Mutations in a minibinder designed against a Rap1a immunity protein domain

The starting design was a helical minibinder of 67 residues that had no well-defined position on its target, a Rap1a immunity protein domain-containing protein from Alphaproteobacteria. All structures and outcomes described here were predicted by computation, and none was measured in an experiment.

Target sequence, possibly a single domain of the protein: MLRCLLSAALLTLASGAASAQTVRLDQYQHPSEPKFKVFNQLYLKGVVDGVIAYSVGQDVKDRSFCIPPKTAMTVEQAEEIMLRYAEKKQLPGTIPIAVPLLGGLKDAFPCTRE

Starting binder sequence: QKSYSFAAVFGAGGLANYAMYLIENAAASDDDEDEDKKIDKMIELAERYVKNGDEDALQELVDLAAA

The predicted pose of the binder on its target:
Amino acid sequence: MLRCLLSAALLTLASGAASAQTVRLDQYQHPSEPKFKVFNQLYLKGVVDGVIAYSVGQDVKDRSFCIPPKTAMTVEQAEEIMLRYAEKKQLPGTIPIAVPLLGGLKDAFPCTRE
Amino acid sequence: QKSYSFAAVFGAGGLANYAMYLIENAAASDDDEDEDKKIDKMIELAERYVKNGDEDALQELVDLAAA
């Protein structure tokens, strides 16, 4: 009984209040500590992997973006896509990086009719 | 293509937040040597995962955060 409750509580604790810390655009571009750079990149990689995994589970007609097959998305490519979009739209530094990442993916990989 | 695990994917974001929290907490308290060693190890593992896609490094990060 206790272990079944721990499984549900573990999922809640793992997320930690889902937005306990969100990496902002200004924090990503100008980390207050040099050690934050790799963890900001880890955060970005987690967001990229999450949105791609979610997209793969959707029917093609429902996808917001369509990354070509055999495209390996490096963190550096995701960074470029995100930052290019943020500059293009002149997004404020306080915006969570998931926003310009998603916008950038939609711009970089539009779905064609196939 | 293999399906991604939502738990592993969301875990990477959670691990990044936890590591940044530890770094801020260590700076504030200067508590002990073991915390600094843990942060250094998390940096090494994060670099292997981010740069090389080393999924064993991600698992080691999970194990380290759970300890």

Each mutant was made from the best design so far and compared with it, and all mutations were in the binder.

The first mutant combined V9N, A16V, M42Y and I43W, and the verdict was a loss in predicted binding. It put a polar side chain in helix 1, a branched one in helix 2 and two large aromatics in helix 3. Neither it nor the starting design could be placed reliably on the target, so contacts could not explain the result.

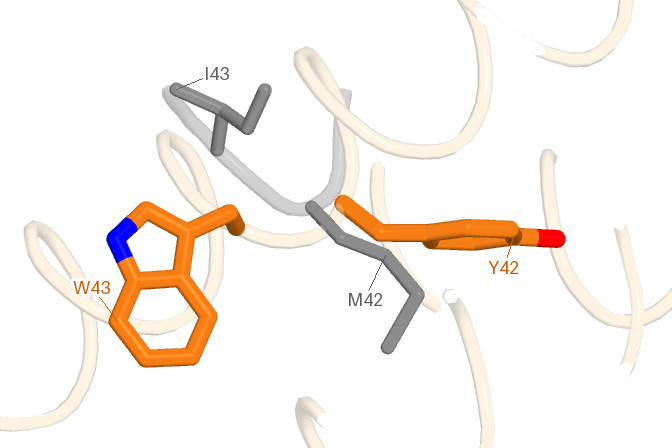
I43W and M42Y are shown with the old binder overlaid on the new pose, old side chains in gray and new ones in orange; target residues, blue in close-ups, are too distant to appear here. Here and below, any dashes link polar atoms that lie close in one sampled model; a bond that most other predictions lack is treated as absent in the text.

Swapped into the starting design, V9I, A16I and I23K impaired predicted binding. Binder positions 9 and 16 gained hydrophobic bulk, while position 23 exchanged a hydrophobic side chain for a charged one. The binding mode remained uncertain, and the loss could not be traced to any one mutation.

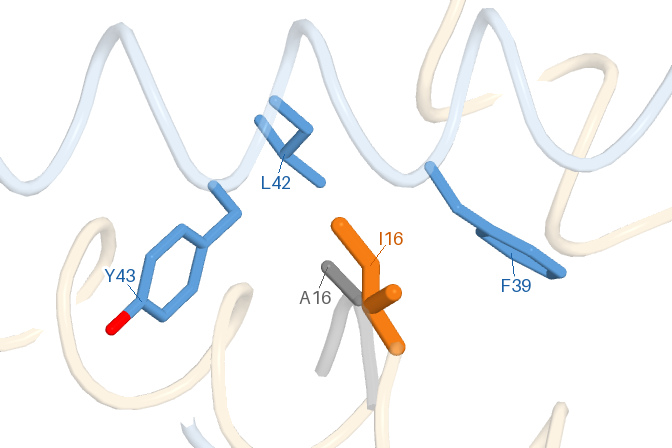
A16I is shown with target Phe39, Leu42 and Tyr43.

I23M and D40Y rendered the design a weaker predicted binder. A flexible methionine replaced the branched isoleucine in binder helix 2, and an aromatic ring replaced an acid in helix 3. Again there was no dependable interface to interpret, and the starting design was retained.

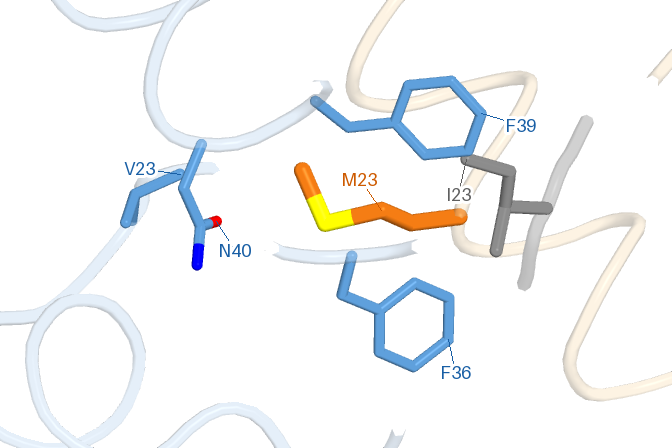
I23M is shown with target Val23, Phe36, Phe39 and Asn40, with the old binder overlaid on the new pose.

When S3N, G13P and N17L were tried, modelled binding rose sharply. The binder now took up a defined position, with helix 2 against the target. Its Pro13 rested on target Tyr43 and Gly46, and its Leu17 lay against target Gln21, Thr22 and Tyr43, whereas its Asn3 made no lasting contact. A glycine leaves an opening on a helix surface that a compact proline ring can plausibly fill, and leucine is better suited than asparagine to covering an aromatic ring. The individual contributions were not separated here, and all three mutations were carried forward.

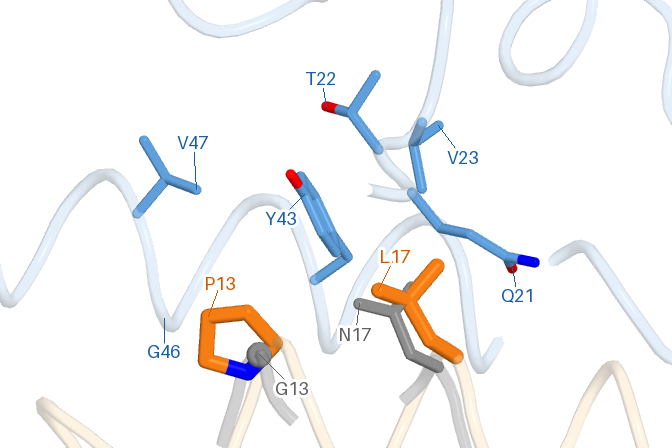
N17L and G13P are shown with target Gln21, Thr22, Tyr43, Gly46 and Val47.

Following F10H, P13G, L17N and V62A, the complex showed greatly impaired binding in the prediction. The restored binder Gly13 only grazed target Tyr43, and binder Asn17 kept that tyrosine but lost target Gln21 and Thr22. Binder positions 10 and 62 had no persistent contact before or after, and a new contact between binder Val9 and target Gly50 did not compensate. Reduced packing around the tyrosine was a likely cause.

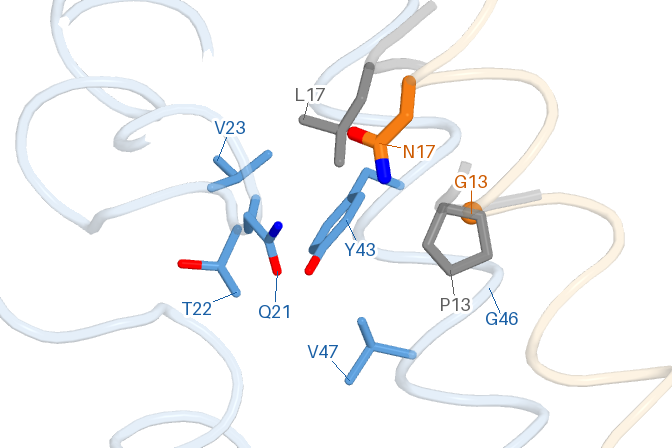
L17N and P13G are shown with target Gln21, Thr22, Tyr43, Gly46 and Val47.

The combination of A12P, A27E, D30G and A65L was a winner for predicted binding. Binder Pro12 kept the contact that alanine had made with target Leu42 and also reached target Gly46. Proline is generally tolerated in the first turn of a helix, where its missing amide hydrogen costs little. Farther along helix 2, where Ala27 had made no stable contact, binder Glu27 formed a salt bridge with target Lys35, although it also came near the like charge of target Glu33. Binder positions 30 and 65 stayed out of the interface. No single mutation could be credited, and all four entered the best design so far.

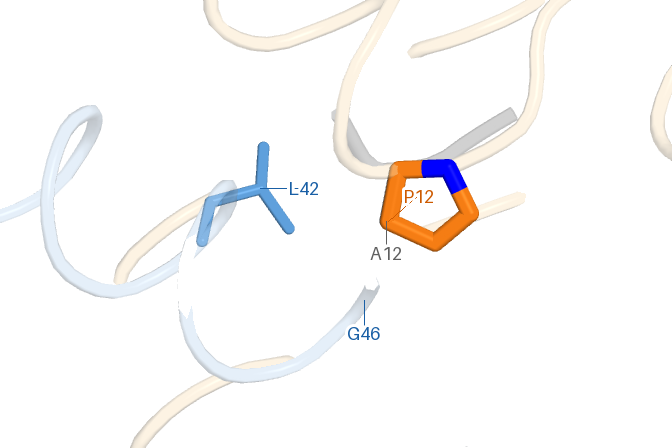
A12P is shown with target Leu42 and Gly46.

For P13G with E35D, the verdict was a large predicted loss. Binder Pro13 had been seated on target Tyr43, Gly46 and Val47, whereas glycine only brushed target Leu42, Tyr43 and Gly46. Because E35D was a conservative change outside the interface, removal of the proline was the more likely cause. Glycine offers no side chain to bury and also loosens the backbone.

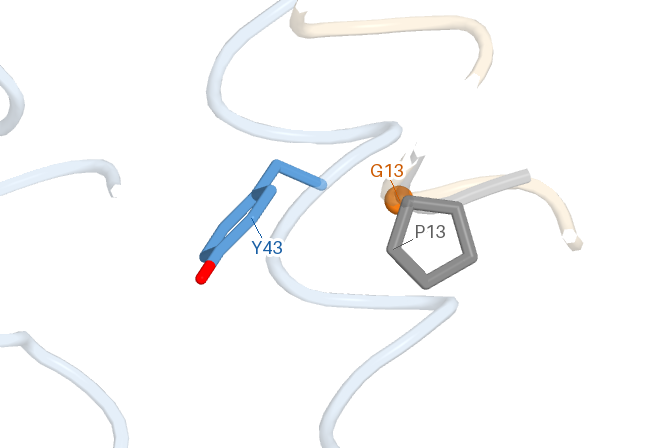
P13G is shown with target Tyr43, with the old binder overlaid on the new pose.

Introduced into the best design so far, A16S, E27V and M42I severely impaired computed binding. Binder Ala16 had nestled among target Phe39, Leu42 and Tyr43. Serine kept the latter two and hydrogen-bonded to the Phe39 backbone, but that bond may not have repaid the cost of burying a hydroxyl in hydrophobic surroundings. Binder Val27 lost the salt bridge to target Lys35 and only skimmed target Glu33, while binder position 42 met target Phe39 with either side chain.

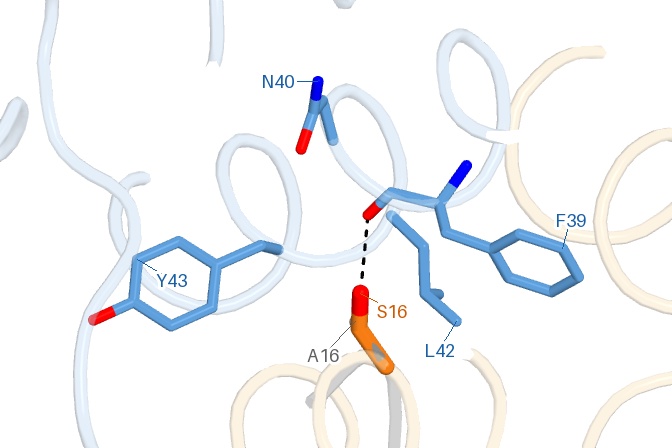
A16S is shown with target Phe39, Asn40, Leu42 and Tyr43.

I23T, E24D and E47Q rendered the binder much less potent in the prediction. Binder Ile23 had spanned target Phe36 and Phe39, but the smaller, more polar threonine met target Lys35 and Phe36 instead. Binder Asp24 and Gln47 preserved the contacts with target Phe36 and Val38, respectively. Elsewhere, binder Met20 gained target Asn40 and binder Ile43 gained target Val38, while binder Ala16 lost target Phe39 and binder Ala46 lost target Val38. Poorer coverage of the Phe39 ring was one plausible explanation.

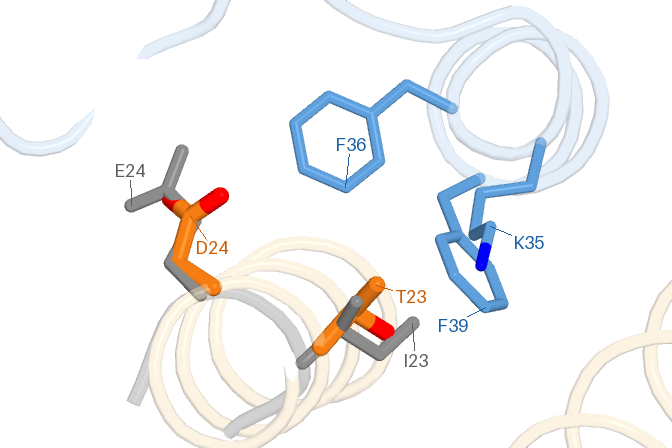
I23T and E24D are shown with target Lys35, Phe36 and Phe39.

When P12Y, P13I, E47L and L61V were tried, modelled binding dropped steeply. The binder's prolines had covered target Leu42, Tyr43, Gly46 and Val47, its Glu47 had lain on target Val38, and its Leu61 had just reached target Leu42. The mutant no longer had a reliable position at all. Bulky residues at the start of helix 2 may have prevented a close approach to target Gly46, although the other two mutations could also have contributed.

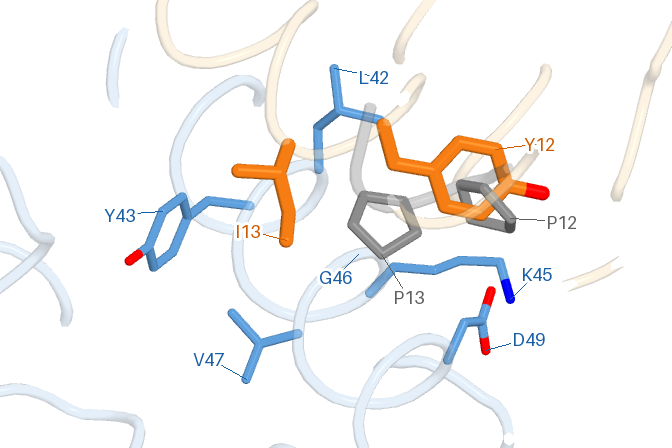
P12Y and P13I are shown with target Leu42, Tyr43, Lys45, Gly46, Val47 and Asp49.

Following A16S, I23T and K51P, the complex showed far weaker predicted binding. Binder Ser16 again traded packing on target Phe39 for a hydrogen bond to its backbone, and binder Thr23 kept target Phe36 but lost Phe39. Binder Pro51 gave up the lysine's glancing contacts with target Gln41 and Glu76 and may have distorted helix 3. A16S and I23T had each now appeared in two poor mutants, suggesting a preference for nonpolar residues there, though neither was tested alone.

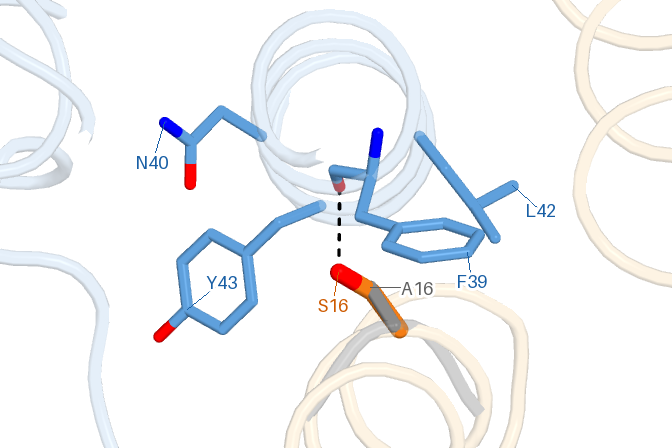
A16S is shown beside target Phe39, Asn40, Leu42 and Tyr43.

The pair L17V and L61V lost by a wide margin in predicted binding. Binder Val17 still met target Gln21 and Tyr43 but no longer reached target Thr22, and binder position 61 lost its faint contact with target Leu42. Valine is shorter than leucine and less favorable in a helix, so lost reach, lower helix stability or both could have been responsible.

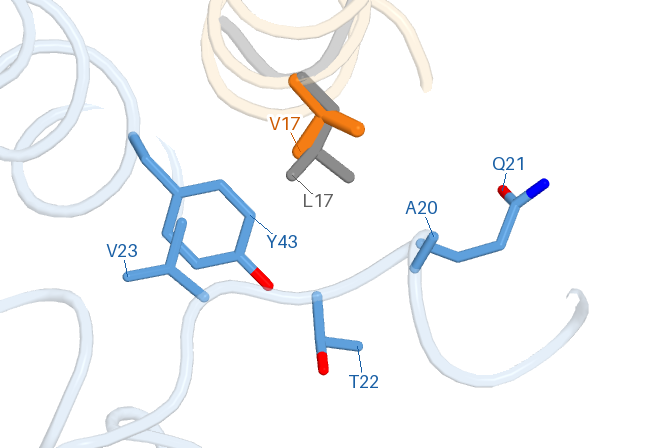
L17V is shown with target Ala20, Gln21, Thr22, Val23 and Tyr43.

The verdict on P13G, L17N and E47A was a large loss in computed binding. Binder Gly13 again made only marginal contact where proline had fitted closely, and binder Ala47 scarcely reached target Val38, on which the glutamate had rested. Binder Asn17 stayed on target Tyr43 but replaced leucine's packing against target Gln21 and Thr22 with a hydrogen bond to the Gln21 backbone. The added polar interaction apparently did not make up for the lost packing.

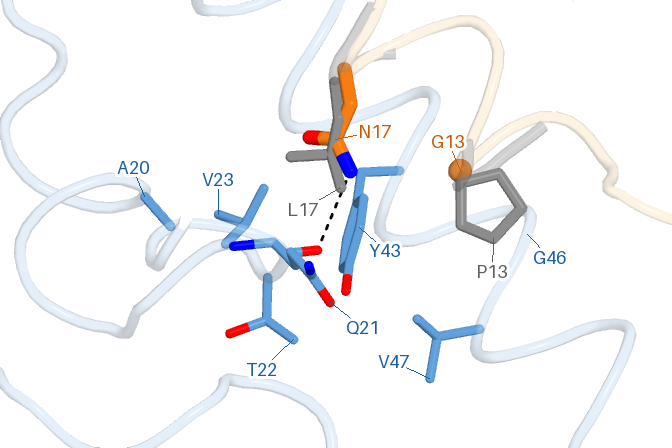
L17N and P13G are shown beside target Gln21, Thr22, Tyr43, Gly46 and Val47.

Placed in the best design so far, E24M and E27Y strongly impaired predicted binding. Binder position 24 moved from target Phe36 to target Gln21 and Thr22, and binder Tyr27 settled on Phe36, giving up the salt bridge to target Lys35. The whole binder shifted. Its Pro12 lost target Leu42 and Gly46, its Pro13 left target Tyr43 and gained Asp49 and Gly50, and its Leu17 picked up target Gly46. The new hydrophobic side chains may have drawn helix 2 into a less favorable register.

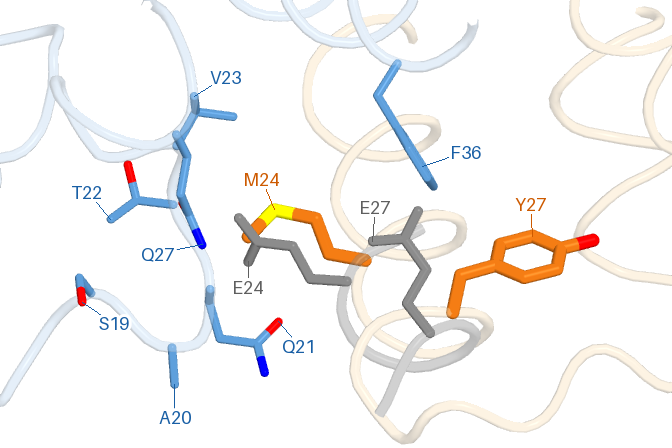
E24M and E27Y are shown with target Gln21, Thr22, Val23 and Phe36, with the old binder overlaid on the new pose.

D31M and D36K rendered the design a stronger predicted binder. Neither binder position engaged the target consistently before or after, so contacts did not explain the gain. Both lay in a very acidic stretch leading into helix 3, and reducing its negative charge might have eased repulsion within the binder. Both mutations were carried forward.

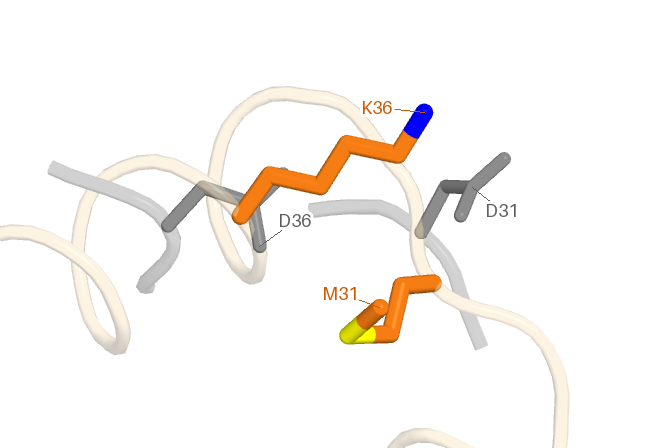
D31M and D36K are shown, with no target residue near enough to be drawn.

When G11S and K41R were tried, modelled binding held about steady. Binder position 11, in the loop before helix 2, and position 41, in helix 3, made no sustained target contact in either form. A small added side chain and an exchange of basic residues appeared to be tolerated, but they were not retained.

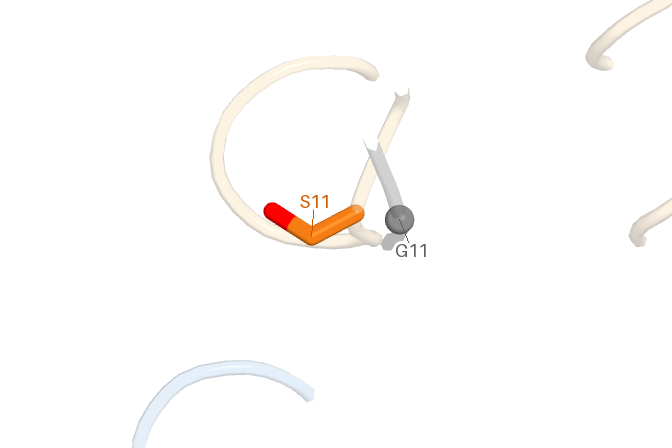
G11S is shown, with no target residue near enough to be drawn.

Following P13L, M20K and I39Q, the complex showed much poorer predicted binding. Binder Leu13 met target Tyr43, Gly46 and Val47, as proline had. Binder Lys20 kept methionine's contacts with target Phe36 and Phe39 and added a hydrogen bond to target Asn40. Binder Gln39 hydrogen-bonded to target Lys35, which isoleucine had only grazed, and binder Met42 gained target Phe39. The contacts alone therefore did not account for the loss. Burying a charge beside two phenylalanines, or giving up proline's rigidity, may have outweighed the new bonds.

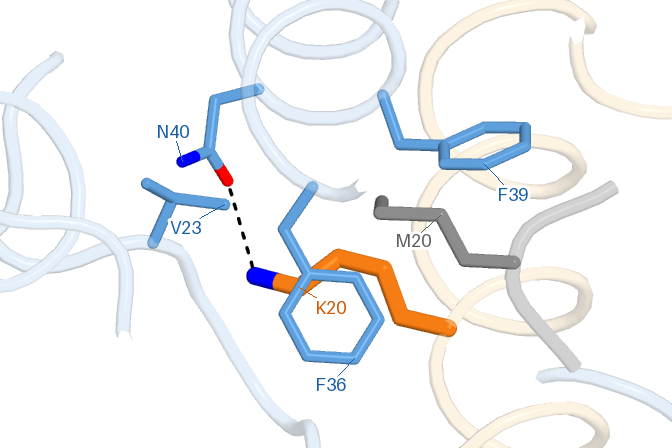
M20K is shown with target Val23, Phe36, Phe39 and Asn40.

The pair K2Q and K41R was essentially neutral for predicted binding. Neither binder position 2, near the amino terminus, nor position 41 held a contact with the target before or after, which was consistent with the lack of effect. The best design so far was unchanged.

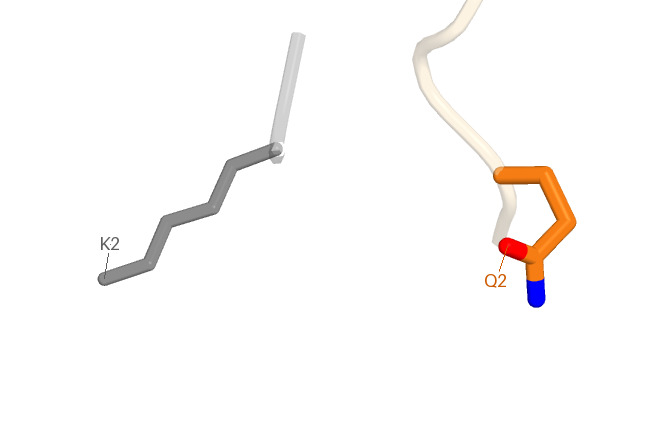
K2Q is shown with the old binder overlaid on the new pose and no target residue near enough to be drawn.

The best design overall was the mutant that added D31M and D36K to the previously retained S3N, G13P, N17L, A12P, A27E, D30G and A65L. Its predicted binding was far better than that of the starting design, and its interface was modelled with confidence.

Final binder sequence: QKNYSFAAVFGPPGLALYAMYLIENAEASGMDEDEKKKIDKMIELAERYVKNGDEDALQELVDLLAA

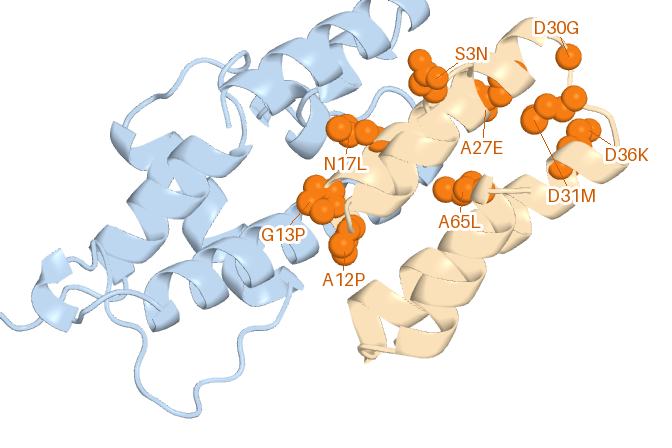
The whole final complex is shown with the target in pale blue, the binder in pale orange and the side chains that differ from the start as orange spheres.

Taken together, the predictions favored a binder that laid a largely nonpolar face of helix 2 along the target's helical surface from Lys35 to Val47. They favored compact, rigid prolines at binder positions 12 and 13 against target Gly46 and its neighbors, a small alanine at 16 among target Phe39, Leu42 and Tyr43, and a leucine at 17 long enough to bridge target Gln21, Thr22 and Tyr43. The hydrophobic binder residues Ala19, Met20 and Ile23 covered target Phe39, the latter two also covering Phe36. At the far end, binder Glu24 lay on target Phe36 and binder Glu27 paired with target Lys35. Helix 3 of the binder supplied a second strip, with Ile43 on target Lys35 and Phe39, Ala46 on target Val38 and Phe39, Glu47 on target Val38, Tyr49 on target Leu42 and Lys45, and Val50 on target Gln41, Leu42 and Val75.

The predictions disfavored mutants with glycine at binder position 13, larger residues in place of the prolines, shorter residues at 17, polar or charged residues at 16, 20 or 23, or hydrophobic replacements for the glutamates at 24 and 27. Because mutations always came in groups, these preferences remained inferences. In general, close nonpolar packing around the target's aromatic residues was favored over added hydrogen bonds at the same sites.